# Fitting a helical minibinder to an integrase surface

How do you cover an oily patch when it is ringed with charges? Nonpolar side chains benefit from being shielded from water, but their charged neighbors pay for that shielding unless they find a partner. That is the problem at this site on an integrase from Zoogloeaceae, whose sequence here may represent a single domain.

Here is the target: MTASQIVARDAYIRTTRHDGRSTVTQHRVWDAERFLAAQQREAMERARKDNTPPDIVISATAEEYRRARN

And here is our starting minibinder, 89 residues long: VSKSIEELLEELVDERVEKYLKAKLPSAEAYDKFQLFMSKLRKKLGLSEKEKEAMDEVGERAIRRLAIEIAKRGDTSLYKYYFGDELLQ

Predicted starting complex, target first:
């Protein structure tokens, strides 16, 4: 009966730039782990293209998101 | 009478899915691009809570379609990920 559910959920991502600034962003996605991995790949690609250190992209929490918005 | 936001969302999403299918993207790439597309679209549209729920459902239907259609080409990775013990219909 039950297949794997395709259920959207909130995912929060902290992105820290090489200068130390960081932001927390909210996303609504079906596979948060895969989305995070894709964002990390994008950061690496941007860094290669720009010849800069890559942003550090890691999982964050809803609480971190709320605090960062203030 | 204009289209509902749900009908517009389904049209936009279907159009994007068709683009991925016509480009014959591998399932992993199609999925990653789709999630990013939907995330950006949600942020752009400024949806109400009810509309956000509708968009979740539109996205679910689109993911099912991608998984099924790409599996028909022999690339079953996405299909197995979501429907592992379910046979293609």

Nothing here comes from the bench, since all structures and effects on binding are computed. Each trial makes one or more replacements in the best binder so far, which I call the reference, and the reference changes only when a variant improves on it.

## The charged rim

Trial 1 combines p.Ala28Leu, p.Arg42His and p.Glu57Arg, and is predicted to be helpful. Binder position 28 trades a backbone hydrogen bond to target Arg34 for packing against it. Along the same helix, the binder's second, Arg42 crowds the similarly charged target Arg28, whereas the mostly neutral histidine only grazes it. Position 57 has no lasting target contact either way. Relief of repulsion is plausible, though we cannot separate the replacements. All three enter the reference.

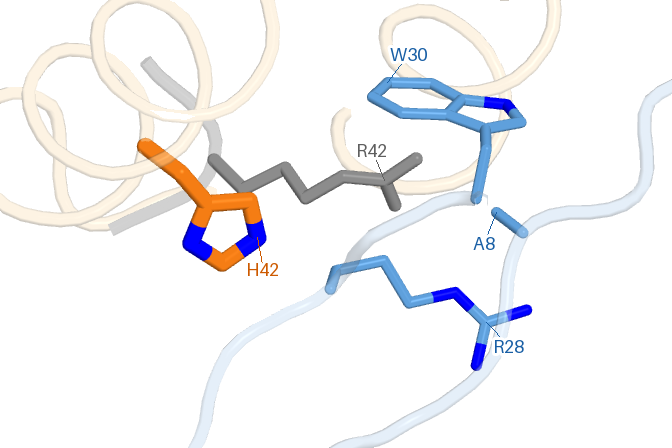
Here is p.Arg42His near target Ala8, Arg28 and Trp30, with the old side chain gray, the new one orange and target residues blue. Throughout, dashed lines are the polar contacts of just the one model drawn; the text goes by what most predictions agree on, which may be fewer bonds.

In trial 2, p.Leu36Asp is predicted to strengthen binding. The leucine merely skims target Phe35, Ala38, Gln39 and Glu42. Aspartate hydrogen-bonds to that Gln39, although it sits near the negative Glu42, and binder Tyr82 adds packing against target Gln5. I infer that a polar group suits this edge better than a poorly buried leucine. We carry Asp36 forward.

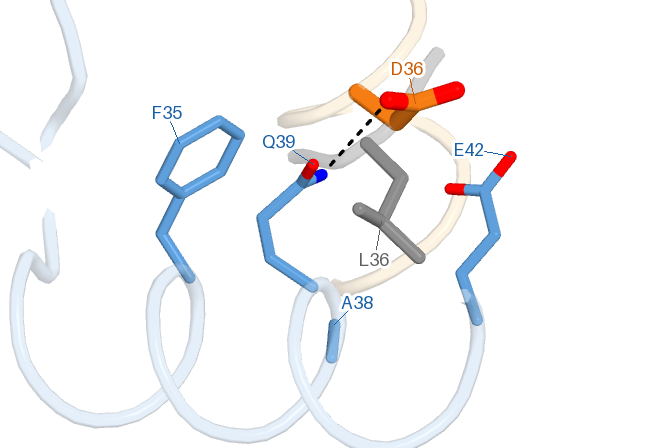
We see p.Leu36Asp beside target Phe35, Ala38, Gln39 and Glu42.

## The loops around target Ile6 and Trp30

Trial 3, with p.Tyr31Ile, p.Asp56Trp and p.Ile63Trp, is strongly disfavored by the calculation. Binder position 31 loses its packing against target Asp31 and Arg34. On the third helix, binder Trp56 lies against target Ala8, Arg28 and Trp30 but gives up the salt bridge to Arg28, while position 63 keeps its partners. The added bulk apparently cannot repay what is lost.

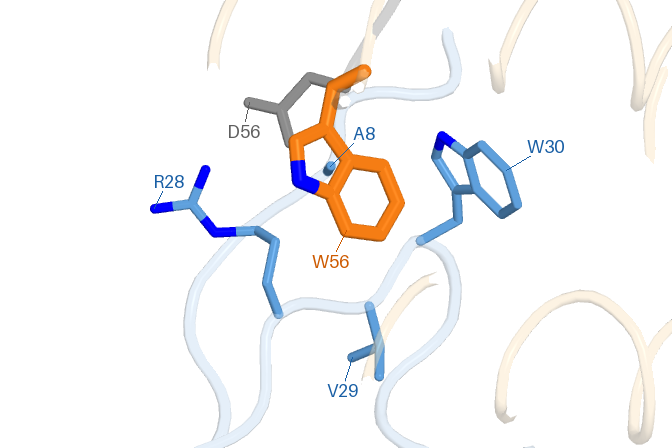
This view places p.Asp56Trp among target Ala8, Arg28, Val29 and Trp30.

Trial 4 pairs p.Lys52Arg with p.Tyr82Phe and is computed to be very unfavorable. Binder Arg52, unlike the lysine, engages the target, forming a salt bridge with Asp10 but also pressing against the positive Arg28. On the fourth helix, binder Phe82 keeps target Ser4 and Ile6 but loses Gln5. Either the repulsion or the missing hydroxyl could be costly.

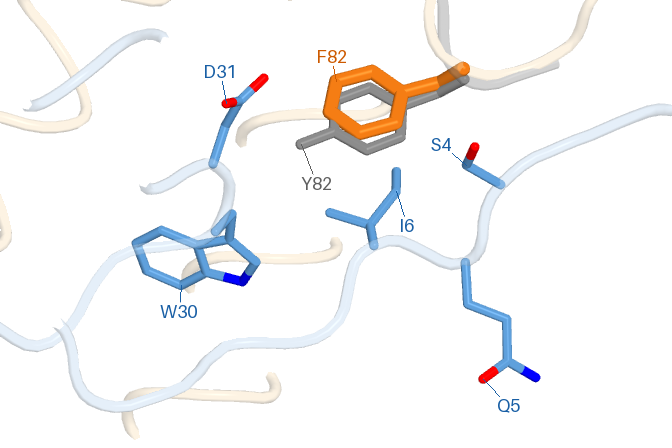
Target Ser4, Gln5, Ile6, Trp30 and Asp31 surround p.Tyr82Phe.

For trial 5 we have p.Gly59Ala, which is predicted to weaken binding. The new methyl rests against target Trp30, which glycine hardly reaches, and binder Phe34 now meets that ring too. Meanwhile, binder Asp56 loses target Ala8, and binder Tyr81 loses its hydrogen bond and packing with target Asp31. Among these neighbors, the methyl may fit only by disturbing other contacts.

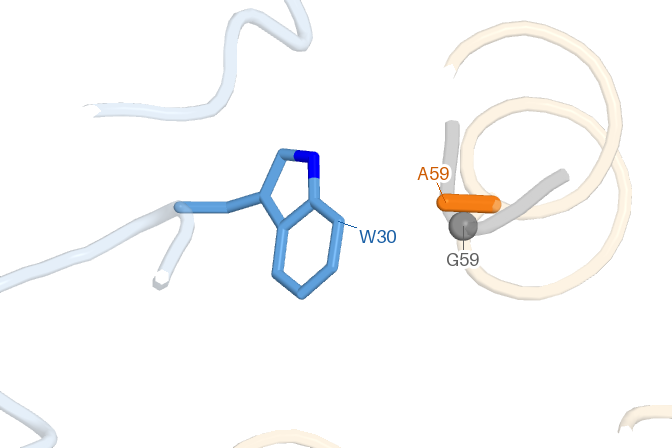
Here p.Gly59Ala appears with target Trp30.

Trial 6 brings together p.Asp36Gly, p.Ala71Tyr and p.Tyr82Phe, and is predicted to be harmful. Binder position 36 loses its hydrogen bond to target Gln39, position 82 retains only target Ile6, and position 71 stays off the interface. Glycine also tends to destabilize helices, so several causes are possible.

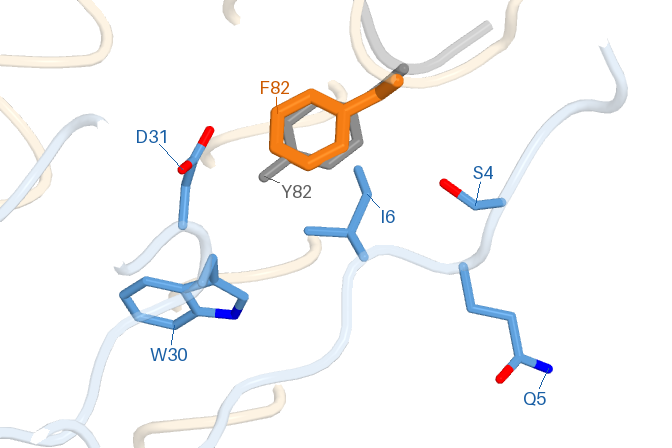
This close-up shows p.Tyr82Phe with target Ser4, Gln5, Ile6, Trp30 and Asp31.

## The target's strand and amino-terminal stretch

In trial 7, p.Lys43Tyr and p.Glu60Arg are predicted to weaken binding greatly. Binder Lys43 hydrogen-bonds to and lies against target His27, whereas tyrosine just brushes target Gln26. Binder position 60 moves from target Ile6 to Trp30, and the salt bridge between binder Asp56 and target Arg28 disappears. Losing these polar links along the strand probably contributes.

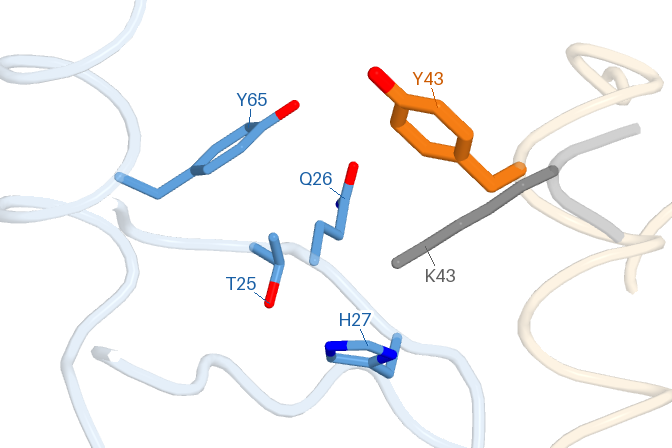
We see p.Lys43Tyr near target Thr25, Gln26, His27 and Tyr65.

Trial 8, p.Glu86Lys, is predicted to be harmless but no improvement. This binder loop position goes from a glancing contact with target Thr2 to no persistent contact, which may be why reversing its charge matters so little. The reference keeps glutamate.

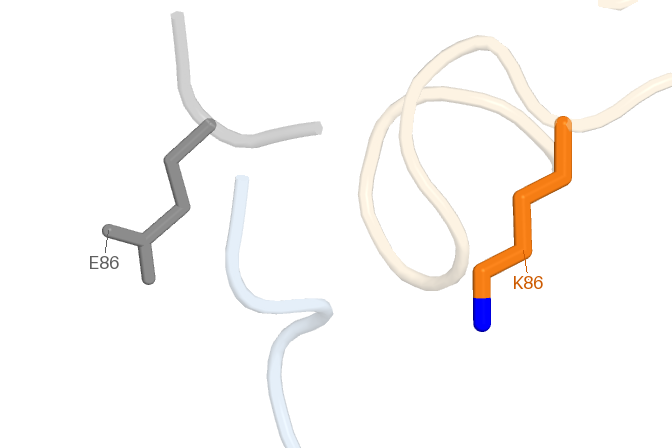
This overlay shows p.Glu86Lys, with no target residue close enough to draw.

The calculation disfavors trial 9's p.Asp56Val and p.Arg64Leu. Binder Val56 still lies against target Ala8 and touches Arg28, but cannot form the aspartate's salt bridge. Binder position 64 loosens its contact with target Ile6, and binder His42 stops packing against target Arg28. Nonpolar contact looks like a poor substitute for charge pairing, though neither replacement is isolated.

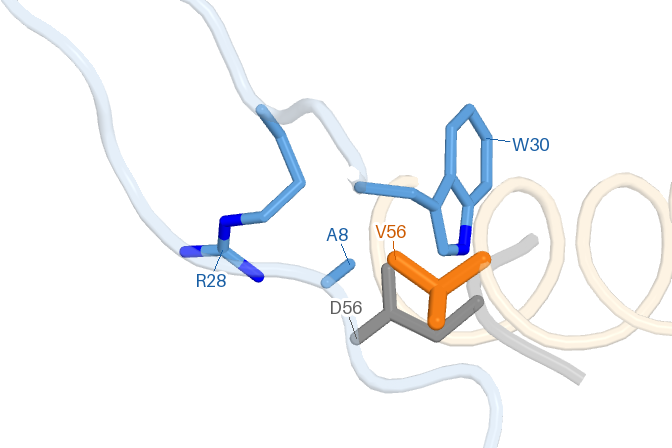
Target Ala8, Arg28 and Trp30 frame p.Asp56Val.

Trial 10 makes p.Tyr31Arg, p.Lys43Ser and p.Glu60Tyr, and is predicted to be very harmful. In the reference, these positions meet target Asp31 and Arg34, target His27, and target Ile6, respectively. The variant cannot be placed reliably on the target, so we have no new contacts to interpret.

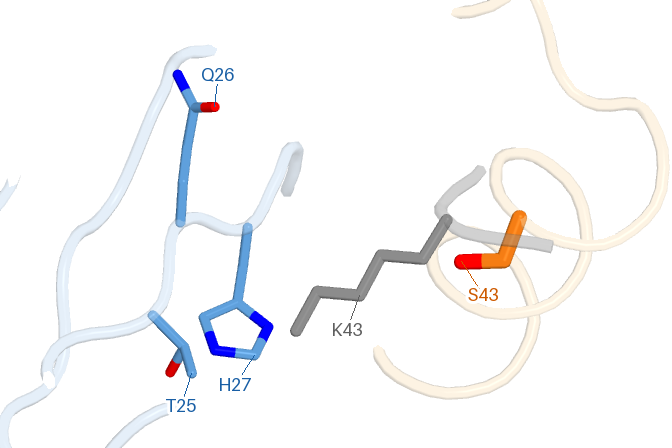
Here p.Lys43Ser is laid onto the reference pose beside target Thr25, Gln26 and His27.

In trial 11, p.Tyr82Gln is computed to be unfavorable. The binder's tyrosine nestles against target Ser4, Gln5 and Ile6, while glutamine makes only faint contacts there. This lone replacement suggests that a broad ring covers the loop better than a flexible amide.

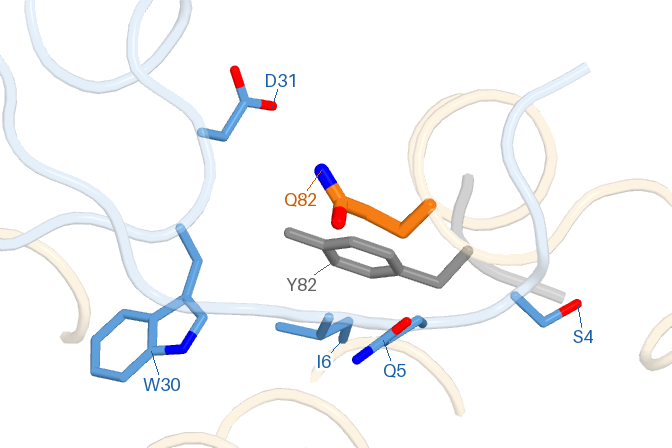
We see p.Tyr82Gln among target Ser4, Gln5, Ile6, Trp30 and Asp31.

Trial 12 joins p.Ser39Tyr and p.Tyr81His, and the calculation strongly disfavors it. Binder position 39 exchanges its hydrogen bond to target His27 for packing. Binder His81 still hydrogen-bonds to target Asp31 but no longer packs there, and binder Asp36 loses its bond to target Gln39. Too much bulk at one position, or too little at the other, could explain this.

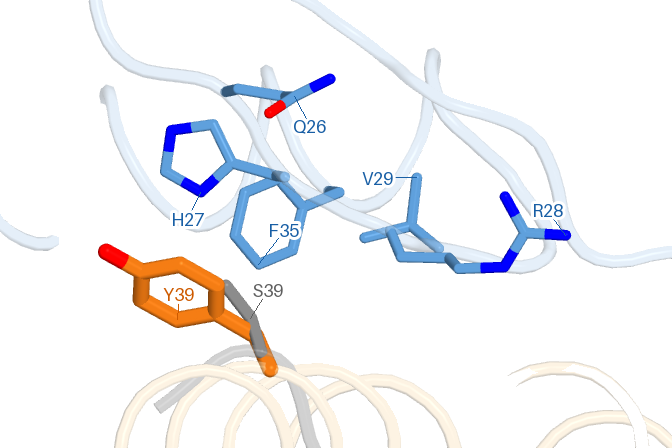
This view shows p.Ser39Tyr with target Gln26, His27, Arg28, Val29 and Phe35.

With p.His42Phe and p.Arg64Ile, trial 13 is predicted to weaken binding sharply. The original binder residues lie against target Arg28 and Ile6, respectively. With both made nonpolar, no trustworthy arrangement of the complex emerges, and the cause remains open.

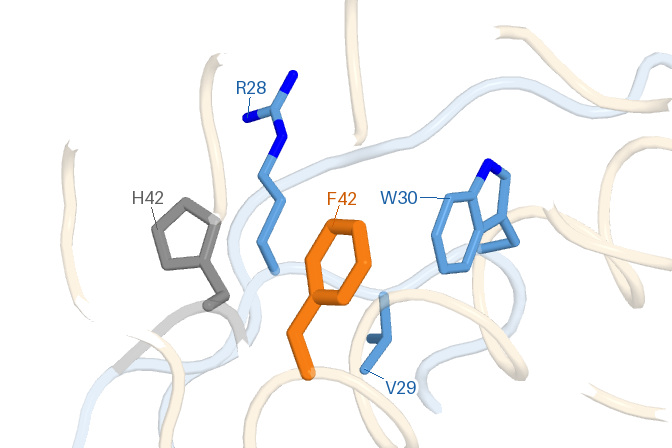
Here p.His42Phe is laid onto the reference pose near target Arg28, Val29 and Trp30.

## Target Trp30 and its flanks

Trial 14 combines p.Phe34Leu and p.Gly59Ala, and is computed to be favorable. Both binder positions go from grazing target Trp30 to packing against it. Binder Tyr31 also gains packing with that tryptophan and hydrogen bonds to target Trp30 and Asp31. In exchange, binder Asp36 loses its bond to target Gln39, and binder Ser39 lets go of target His27 and Phe35.

Remember that Ala59 alone is disfavored in this same reference. Perhaps the smaller leucine leaves room for the methyl, though we never see Leu34 by itself. Both replacements join the reference.

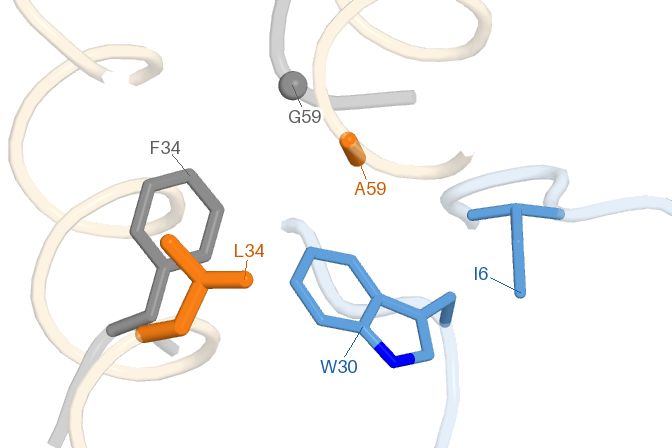
Here p.Gly59Ala and p.Phe34Leu appear with target Ile6 and Trp30.

In trial 15, p.Leu66Met is predicted to be neutral. Neither side chain makes a sustained target contact from this spot on the binder's third helix, and both are nonpolar and similar in size. Leucine stays.

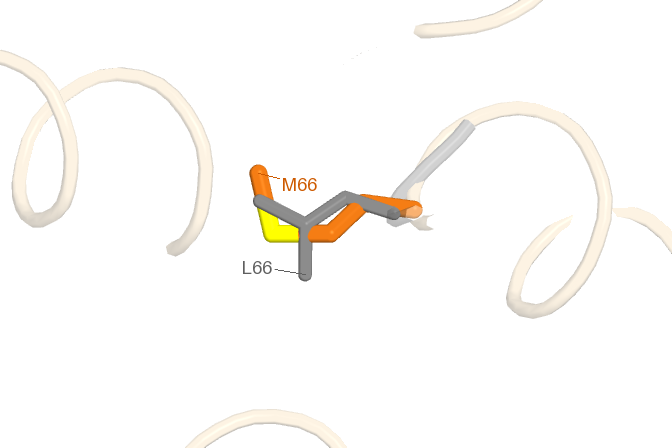
We see p.Leu66Met, with no target residue near enough to draw.

Trial 16, with p.Lys43Arg and p.Lys52Val, is computed to be highly unfavorable. Binder Arg43 preserves the hydrogen bond to the backbone of target Gln26 and the packing against His27. Binder Val52 replaces a like-charge encounter with target Arg28 by packing, and binder Asp36 regains its bond to target Gln39. These contacts do not explain the outcome.

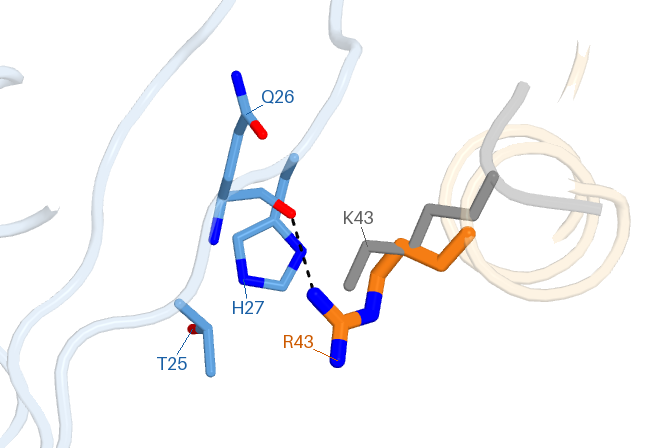
Target Thr25, Gln26 and His27 appear beside p.Lys43Arg.

Trial 17 is p.Asp32Met, and it is predicted to be very harmful. Binder Asp32 forms salt bridges with target Arg34 and Arg41, while the methionine variant has no dependable placement. I infer that this carboxylate helps locate the binder on the target's helix.

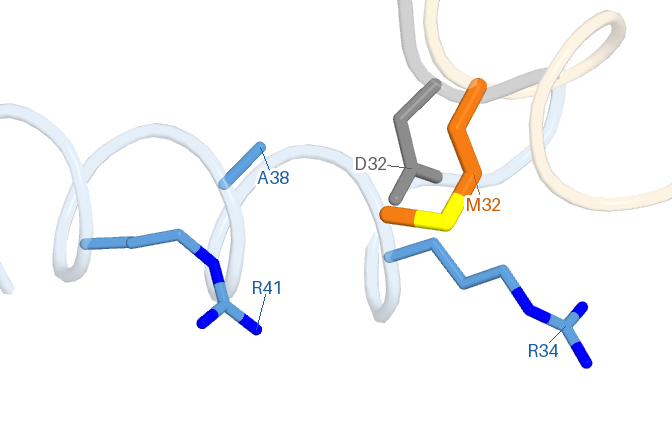
This close-up shows p.Asp32Met with target Arg34, Ala38 and Arg41.

In trial 18, p.Ala59Leu and p.Phe83Tyr are disfavored by the calculation. Binder position 59 still rests against target Trp30, position 83 shifts a faint contact from target Ala3 to Met1, and binder Lys52 adds packing against target Arg28. Leucine may overfill the space, but the contacts do not settle that.

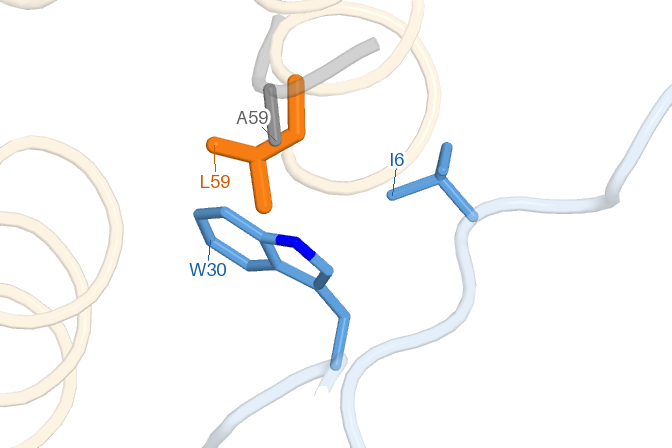
We see p.Ala59Leu beside target Ile6 and Trp30.

Trial 19, p.Tyr31Asn, is predicted to weaken binding substantially. The tyrosine engages target Trp30, Asp31 and Arg34, and asparagine holds none of them. The binder shifts, its Leu34 leaving target Trp30 and its Gln35 losing target Val29 and the bond to the Asp31 backbone. The ring's reach therefore seems to support neighboring contacts too.

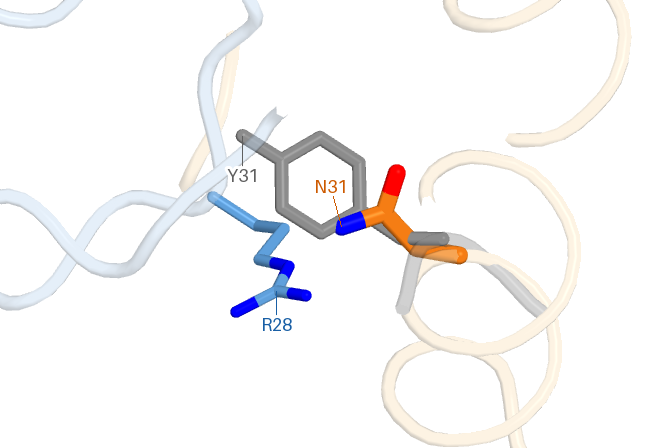
Here p.Tyr31Asn appears with target Arg28, the old binder laid onto the new pose.

## The whole interface

The best design overall comes from trial 14 and carries p.Ala28Leu, p.Phe34Leu, p.Leu36Asp, p.Arg42His, p.Glu57Arg and p.Gly59Ala. The calculation strongly favors it over the start and predicts its interface with confidence.

Here is its sequence: VSKSIEELLEELVDERVEKYLKAKLPSLEAYDKLQDFMSKLHKKLGLSEKEKEAMDRVAERAIRRLAIEIAKRGDTSLYKYYFGDELLQ

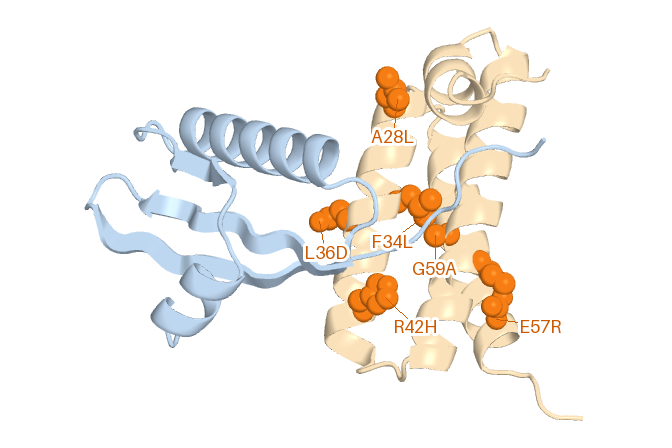
The whole complex shows the target in pale blue and the binder in pale orange, with side chains that differ from the start as orange spheres.

So what does this target want? The predictions favor a closely fitted nonpolar cover for target Trp30, supplied by binder Leu34, Met38, Ala59 and Ile63, with alanine favored over glycine only when Leu34 accompanies it. Single replacements make the clearest case for a tyrosine at binder position 31, an acid at 32 facing the target's arginines, and an aromatic ring, preferably tyrosine, at 82.

Around these, the favored binder keeps hydrogen-bonding side chains at Gln35, Lys43 and Tyr81, aspartates at 36 and 56, and histidine at 42, although most of these are never varied alone. The predictions argue against shortening binder residue 31, removing the charge at 32, or trading the rim's polar contacts for nonpolar bulk. And near target Trp30, they favor choosing neighboring side chains together.